# Reading a Nanobody Interface on a Biotin Carboxyl Carrier Protein, Change by Change

The target is the biotin carboxyl carrier protein subunit of acetyl-CoA carboxylase, from Gammaproteobacteria.

Target sequence: QHDIESHIAGNLWQVSVAEGTRVEAGDVLVILESMKMEIPLTAPVAGVVKEVRAQPGSPVRAGQRVVVIEEV

Starting nanobody: DVQLVESGGGVVQPGGSLRLSCVASGYTSSIILTGWYRQAPGKEREKVAHILDDGNTRYADSAKGRFTISRDESKNTVYLQMNSLRPEDTAAYYCRALSRRRAREYWGQGTLVTVSS

Here is the predicted structure of the unmutated complex.
């Protein structure tokens, strides 16, 4: 199980996956925003999305867990 | 892979309008964000607007109220309607797409917009 954390403080612009979505390493999970840039947050491993913990439009903190992936 | 082709650039007087088109082809179902960027001579490339695959749009401050990004899914085309054009809008305008697959980024070749009297 992998907890996927934001590296930055900013805003969550979009969630690109849902619970149950299969992903491969490198796939985009969410798009974050820091005042000047969209920042894709990507899967580190292949797996299935177990949980999405944030809503589009909400702020996020550095280190905040936004997605949980169960590695397959 | 995704290919992007821009069109619609040209020369226009201040106060005029142009509509840019970005036609996507290839594996377009993976696109999660399409945007317009511009680069004026001697300046860094900057975002103008983007549209997400859920339809949400965002604009740079310089574009708000004058430019509109929209999508026609039946044509795999994203538009930038540019109204009330000013000389400072003169730039090469580029279409960019971000794929969910491996966070791949695709760019078009650009279309030139010149605003001058």
């Amino acid at each position: 199980q992998h907890d996927i954390e934001s590296h930055i403080a900013g805003n969550l612009w979009q969630v690109s996956v849902a619970e149950g979505t299969r992903v491969e390493a490198g796939d985009v999970l969410v798009i974050l925003e820091s005042m000047k840039m969209e920042i894709p947050l990507t899967a580190p491993v292949a797996g299935v999305v177990k949980e999405v913990r944030a809503q589009p439009g909400s702020p996020v903190r550095a280190g905040q867990r936004v997605v949980v992936i169960e590695e397959v | 892979d995704v290919q992007l082709v821009e069109s619609g650039g040209g020369v226009v007087q201040p106060g005029g309008s142009l509509r840019l088109s970005c036609v996507a082809s290839g594996y377009t179902s993976s696109i999660i964000l399409t945007g317009w960027y511009r680069q004026a001579p001697g300046k860094e490339r900057e975002k103008v607007a983007h549209i997400l695959d859920d339809g949400n749009t965002r604009y740079a401050d310089s574009a708000k109220g004058r430019f509109t990004i929209s999508r026609d899914e039946s044509k795999n085309t994203v538009y930038l309607q540019m109204n009330s054009l000013r000389p400072e809008d003169t730039a090469a305008y580029y279409c960019r797409a971000l794929s969910r697959r491996r966070a791949r980024e695709y760019w078009g070749q650009g279309t030139l917009v010149t605003v001058s009297s």

Structures and outcomes alike are computed: every verdict on binding below is a prediction drawn from a modelled interface, not a measurement. Residues are numbered sequentially along each chain.

## L33T and L52I

This variant changed the binder's Leu33, in CDR1, to threonine and Leu52, in CDR2, to isoleucine. The pair was predicted to be tolerated, with no real change in affinity, so the starting design remained the running best.

Leu33 had packed against the target's Glu38; Thr33 instead hydrogen-bonded to the target's Gln14. Ile52 kept Leu52's packing on Gln14. Nearby, binder Asp53 lost its hydrogen bond to Gln14, while binder Arg58 gained a salt bridge with target Glu33. These gains and losses may have roughly cancelled.

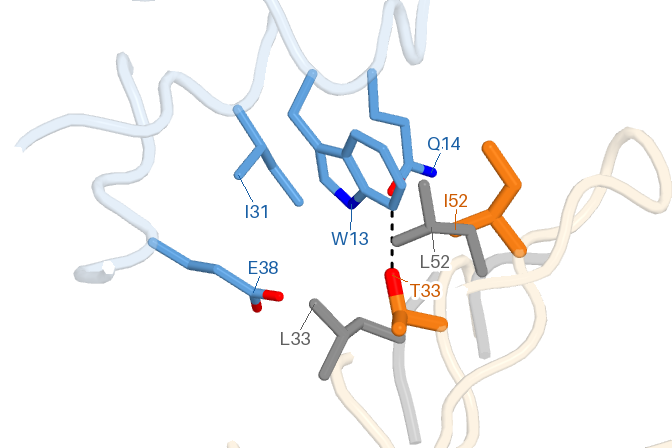
L33T and L52I with target residues Trp13, Gln14, Ile31 and Glu38; the old side chains are gray, the new ones orange and the target's residues blue. In every panel, a dashed line is a polar contact in that particular model; the text follows the consensus of the predictions, so the two can differ.

## D54N and R102G

Here the binder's Asp54, in CDR2, became asparagine and Arg102, in CDR3, became glycine. The variant came out level with the running best in the prediction, and was not carried forward.

Asp54 had made only slight contact with the target's Gln14, and Asn54 did little more, brushing Trp13 and Gln14. Arg102 had more to lose: its side chain hydrogen-bonded to the backbone of target Ala25 and packed on Gly26. Gly102 gave up both but kept its own backbone hydrogen bond to target Asp27. That bond may matter more here than the arginine side chain.

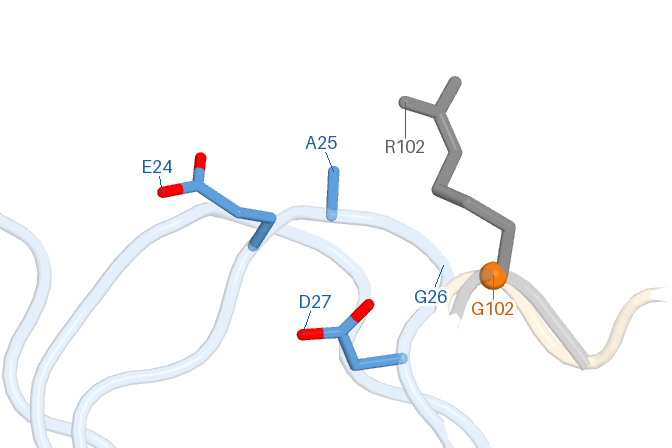
R102G with target residues Glu24, Ala25, Gly26 and Asp27.

## D54K and R100D

This variant put lysine at binder position 54, in CDR2, and aspartate in place of Arg100, in CDR3. It was predicted to be damaging, and the running best stayed as it was.

Arg100 had packed on the target's Ser16 and Val28, formed a salt bridge with Asp27 and shared a backbone-to-backbone hydrogen bond with Val28. The model could not place either new residue with confidence. R100D swaps a positive charge for a negative one facing the target's own negative Asp27, a likely source of repulsion, though the part played by D54K cannot be separated out.

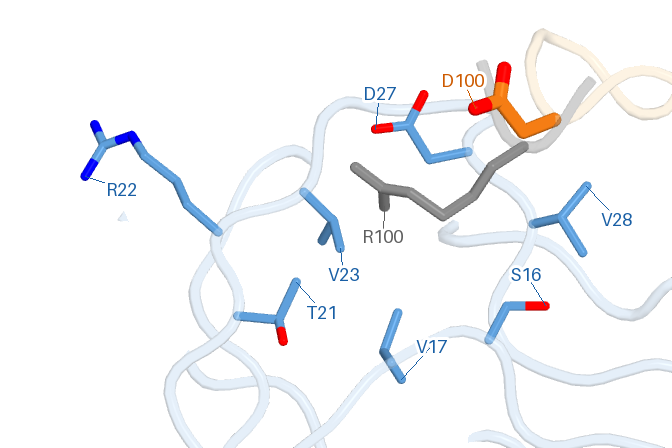
R100D with target residues Ser16, Val17, Thr21, Arg22, Val23, Asp27 and Val28.

## I32L and R102N

The binder's Ile32, in CDR1, became leucine, and Arg102, in CDR3, became asparagine. Predicted affinity fell, and the change was dropped.

Ile32 had packed on the target's Val28 and Ile31, a greasy patch. Leucine is just as greasy, so lost hydrophobicity is a poor explanation; its different shape may have fitted less well. Arg102 had bonded to Ala25 and Asp27 and packed on Gly26. Neither replacement had a reliable modelled position, so the contacts cannot say which change did the harm.

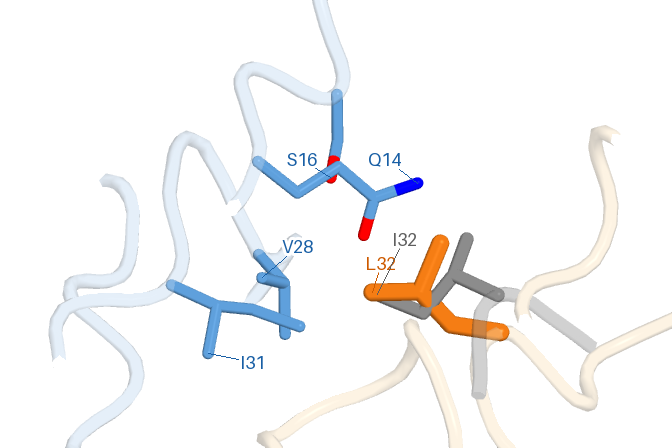
I32L with target residues Gln14, Ser16, Val28 and Ile31.

## I32F and R96E

This variant changed the binder's Ile32, in CDR1, to phenylalanine and Arg96, in CDR3, to glutamate. It was predicted to destabilize the complex, so the running best did not move.

Arg96 had formed a salt bridge with the target's Glu38. Glutamate there sets negative against negative, which probably hurt. Phe32 is also bulkier than the isoleucine that had packed on target Val28 and Ile31. The modelled positions of both new side chains were uncertain, and the two effects remain tangled.

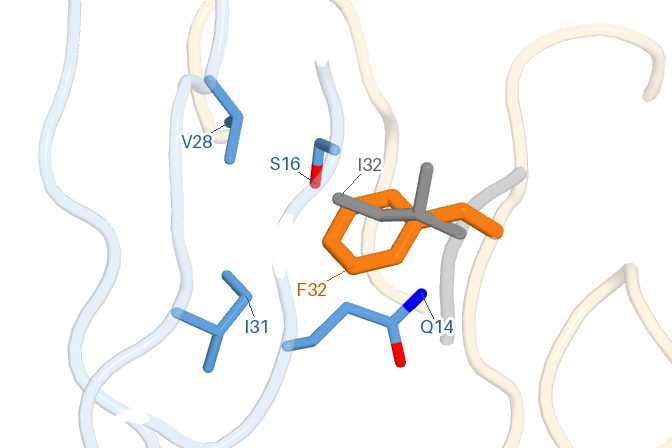
I32F with target residues Gln14, Ser16, Val28 and Ile31.

## I32M and S99D

Here the binder's Ile32, in CDR1, became methionine and Ser99, in CDR3, became aspartate. The variant fell far behind in the prediction and was not kept.

Ile32 had packed on the target's Val28 and Ile31, while Ser99 had only grazed Val28. Aspartate brings a charge close to that nonpolar valine, which may have been unwelcome. The model was unsure where either new side chain would sit, so the large loss cannot be assigned to one of them.

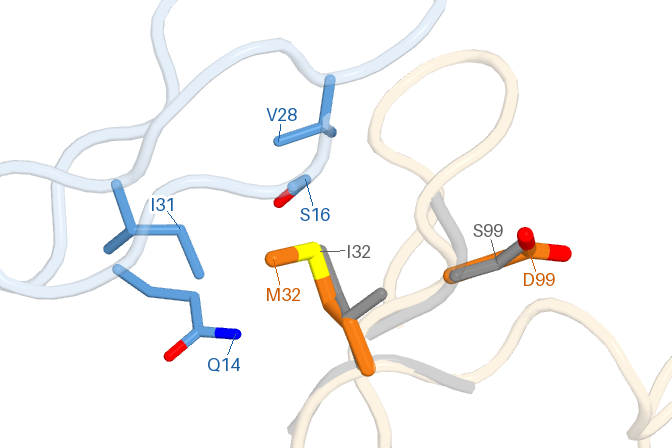
I32M and S99D with target residues Gln14, Ser16, Val28 and Ile31.

## D54E and R58Y

Two CDR2 residues of the binder changed: Asp54 to glutamate and Arg58 to tyrosine. The pair was predicted to be advantageous and became the running best.

Glu54, one carbon longer than aspartate, packed on the target's Gln14, where Asp54 had made only light contact. Arg58 had packed on target Trp13; Tyr58 did so too and also reached Lys36. An aromatic ring is a natural partner for tryptophan, which may have helped, but the two changes were not tested apart.

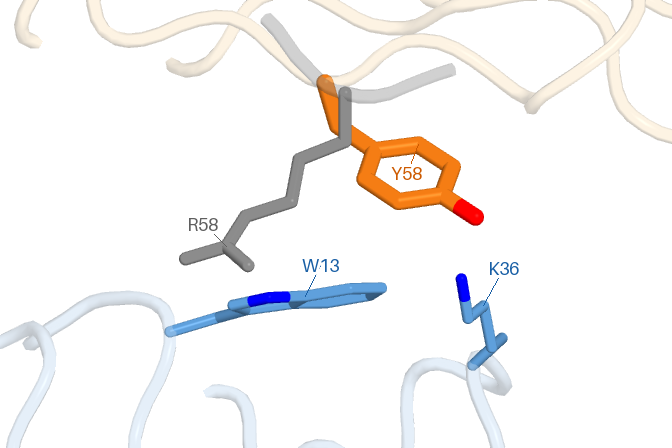
R58Y with target residues Trp13 and Lys36.

## L52F and D53N

This variant changed the binder's Leu52 to phenylalanine and Asp53 to asparagine, both in CDR2. Predicted affinity rose sharply, and the variant became the running best.

Leu52 had packed on the target's Gln14 alone. Phe52 covered Trp13, Gln14 and Ile31, and this larger nonpolar contact is the likeliest reason for the gain. Position 53 kept a hydrogen bond to Gln14, made by the backbone before and by the side chain after. Binder Asp61 lost its salt bridge with target Lys36, evidently an affordable cost.

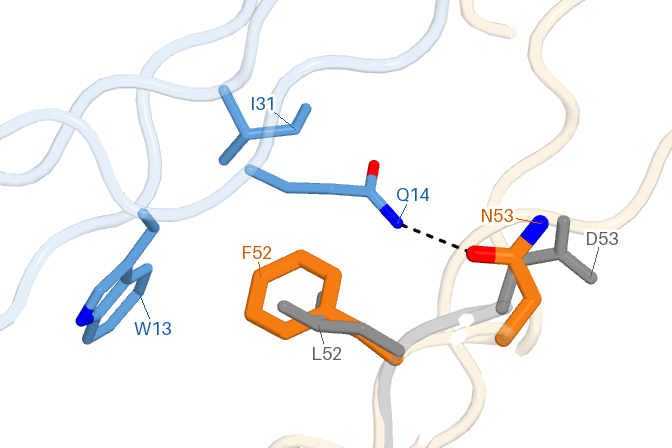
L52F and D53N with target residues Trp13, Gln14 and Ile31.

## I32V and R96Q

The binder's Ile32, in CDR1, became valine, and Arg96, in CDR3, became glutamine. The variant was predicted to be severely damaging, and the running best held.

Ile32 had packed on the target's Val28 and Ile31; the smaller Val32 only skimmed Ser16 and Ile31. Gln96, which has no charge, could not keep the salt bridge with target Glu38. Binder Tyr37 gained a hydrogen bond to Glu38, but this did not make up the difference. Lost packing and lost charge pairing are both plausible causes.

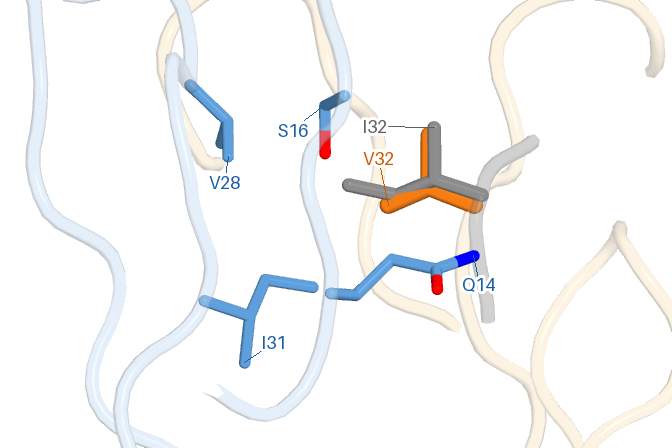
I32V with target residues Gln14, Ser16, Val28 and Ile31.

## N53D and E54N

In CDR2, the binder's Asn53 returned to aspartate while Glu54 became asparagine. The prediction showed no meaningful change, and the running best was retained.

Both new residues hydrogen-bonded to the target's Gln14, as their predecessors had. Asn54 lost Glu54's packing on Gln14, and binder Ile32 lost a backbone hydrogen bond to it. With polar side chains still meeting a polar glutamine, the swap may have been close to neutral.

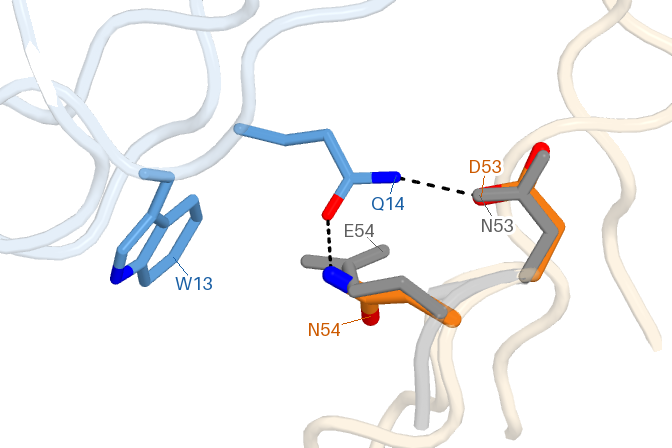
N53D and E54N with target residues Trp13 and Gln14.

## H50V and A103W

This variant changed the binder's His50, in CDR2, to valine and Ala103, in CDR3, to tryptophan. It was predicted to weaken binding greatly, and was set aside.

His50 had packed on the target's Trp13. Ala103 had sat lightly against Gly26, Val28 and Thr42, and tryptophan is far larger, so crowding is a reasonable suspicion. Neither new side chain settled into a trustworthy position, and the loss of His50 may have contributed.

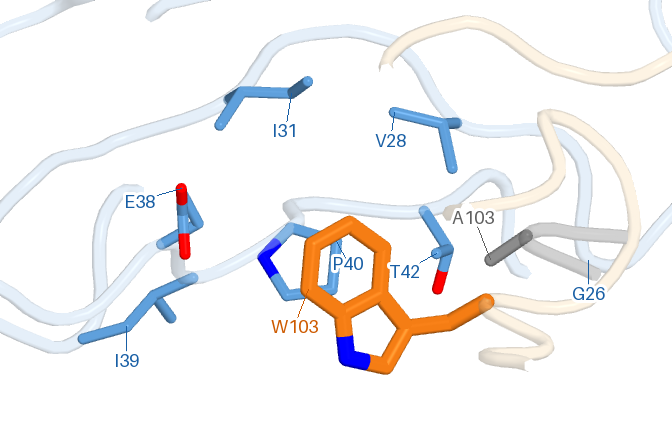
A103W with target residues Gly26, Val28, Ile31, Glu38, Ile39, Pro40 and Thr42.

## L33V and N53R

Here the binder's Leu33, in CDR1, became valine and Asn53, in CDR2, became arginine. The variant came out ahead in the prediction and became the running best.

Val33 made light contact with the target's Ile31 and Glu38, where Leu33 had touched only Glu38. Asn53 had hydrogen-bonded to Gln14; the side chain of Arg53 bonded instead to the backbone of Ser16. The longer arginine may have found a better partner, though L33V could share the credit.

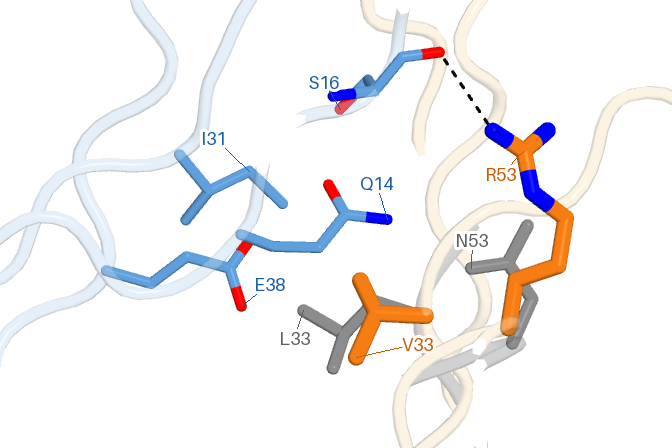
L33V and N53R with target residues Gln14, Ser16, Ile31 and Glu38.

## V33I and Y58R

The binder's Val33, in CDR1, became isoleucine, and Tyr58, in CDR2, went back to arginine. Predicted affinity fell, so the running best stayed in place.

Ile33 packed more fully on the target's Ile31 and Glu38, yet this brought no overall benefit. Arg58 only touched Trp13, losing tyrosine's packing there and on Lys36. Binder Lys47 also lost its salt bridge with Glu38. The missing aromatic contact is one likely reason for the drop.

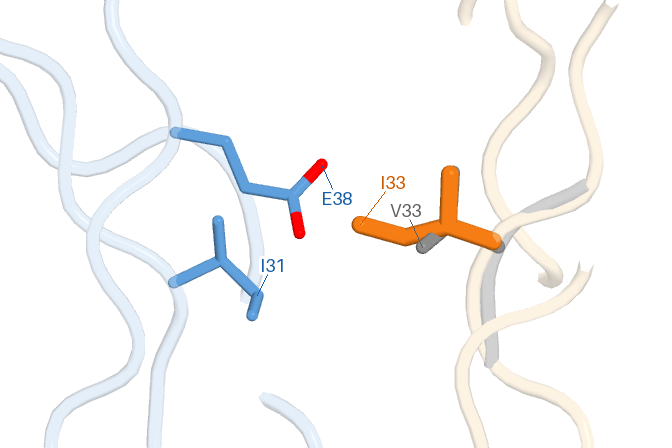
V33I with target residues Ile31 and Glu38.

## F52L and E54N

In CDR2, the binder's Phe52 returned to leucine and Glu54 became asparagine. The variant was predicted to be damaging and was not adopted.

Leu52 still packed on the target's Trp13 and Gln14 but lost Ile31. Asn54 kept its contact with Gln14 and added a hydrogen bond to the backbone of Trp13. Several other contacts appeared as well, so a simple tally does not explain the result. The smaller nonpolar surface at position 52 is the likelier culprit.

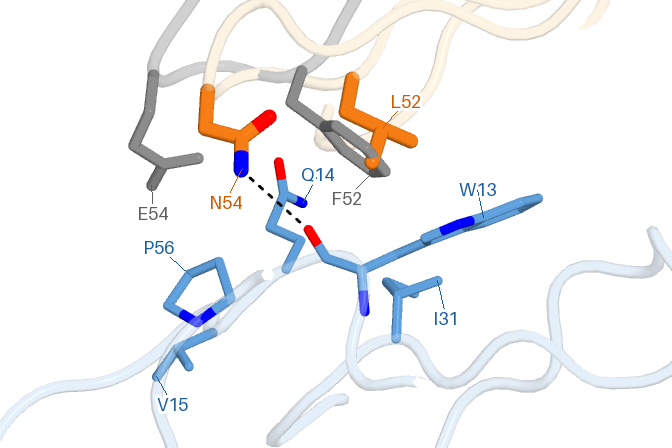
F52L and E54N with target residues Trp13, Gln14, Val15, Ile31 and Pro56.

## V33N and L98N

This variant placed asparagine at two binder positions, replacing Val33 in CDR1 and Leu98 in CDR3. It was predicted to destabilize the complex badly, leaving the running best unchanged.

Asn33 gained a hydrogen bond to the target's Gln14. Leu98 had lightly touched Ile31, Glu38 and Pro40; Asn98 touched only Glu38. Binder Ile32 no longer packed on Ile31, nor Tyr58 on Lys36. Putting two polar side chains near nonpolar Ile31 probably cost more than one new hydrogen bond returned.

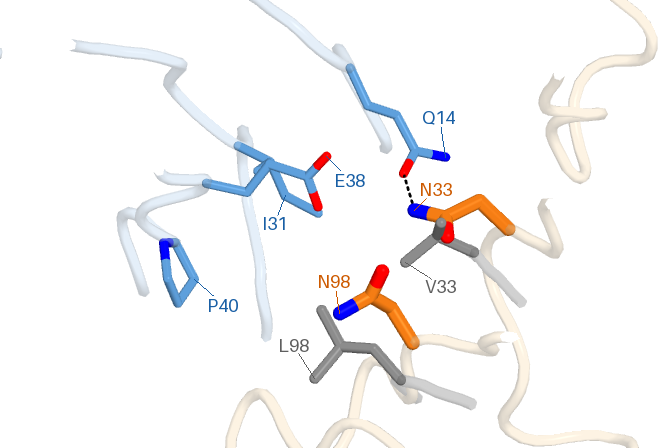
V33N and L98N with target residues Gln14, Ile31, Glu38 and Pro40.

## F52Y and R53G

The binder's Phe52 became tyrosine and its neighbour Arg53 became glycine, both in CDR2. The variant dropped far behind in the prediction, and the running best was kept.

Tyr52 packed on the same three target residues as Phe52: Trp13, Gln14 and Ile31. Gly53, having no side chain, lost the bond to the backbone of Ser16, though its own backbone bonded to Gln14. Salt bridging by binder Lys47 to Glu38 and packing by Tyr58 on Lys36 also disappeared. Losing the arginine is a plausible cause, but tyrosine's added hydroxyl cannot be ruled out.

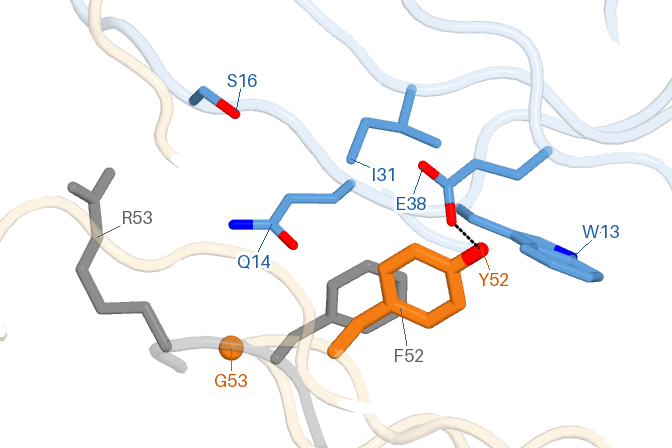
F52Y and R53G with target residues Trp13, Gln14, Ser16, Ile31 and Glu38.

## The final design

The overall best was the variant that introduced L33V and N53R on top of the earlier gains. Relative to the start it carries L33V, L52F, D53R, D54E and R58Y, and its predicted affinity is far higher.

Final nanobody: DVQLVESGGGVVQPGGSLRLSCVASGYTSSIIVTGWYRQAPGKEREKVAHIFREGNTYYADSAKGRFTISRDESKNTVYLQMNSLRPEDTAAYYCRALSRRRAREYWGQGTLVTVSS

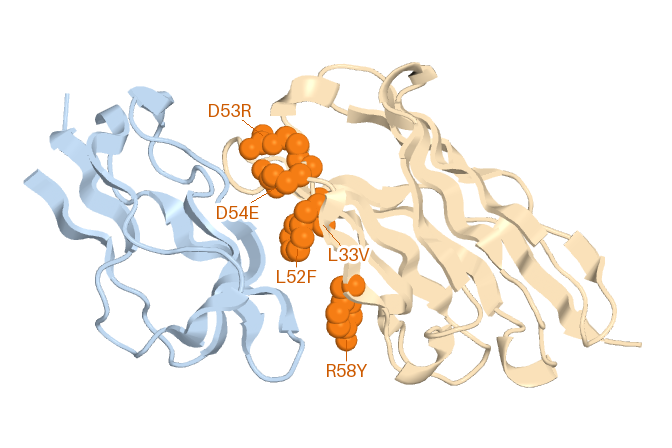
The whole final complex, with the target in pale blue, the binder in pale orange and the side chains that differ from the start as orange spheres.

## What this target wants from a binder

The predictions favor a broad nonpolar and aromatic contact from CDR2. Position 52 is best filled by phenylalanine, over target Trp13, Gln14 and Ile31; leucine and isoleucine never did as well. Tyrosine at 58 suits Trp13 and Lys36, and His50 is worth keeping against Trp13.

In CDR1, isoleucine at 32 looks well matched to Val28 and Ile31. Leucine, phenylalanine, methionine and valine all appeared in losing variants, though never alone. Position 33 seems to favor a modest nonpolar side chain such as valine, while asparagine featured in a heavy loss.

Charge matters around the edges. Arg96 and Lys47 can pair with target Glu38, and Arg100 with Asp27; the predictions advise against negative charge at 96 or 100, and against neutral glutamine at 96. Arginine at 53 can reach the backbone of Ser16. Position 54 is more forgiving: glutamate is a good choice, and asparagine was tolerated in some settings.

In CDR3, Arg102 may be dispensable, since glycine was tolerated there. Bulk at 103, a charge at 99 and a polar residue at 98 are best avoided, with the caution that each was tried only alongside another change.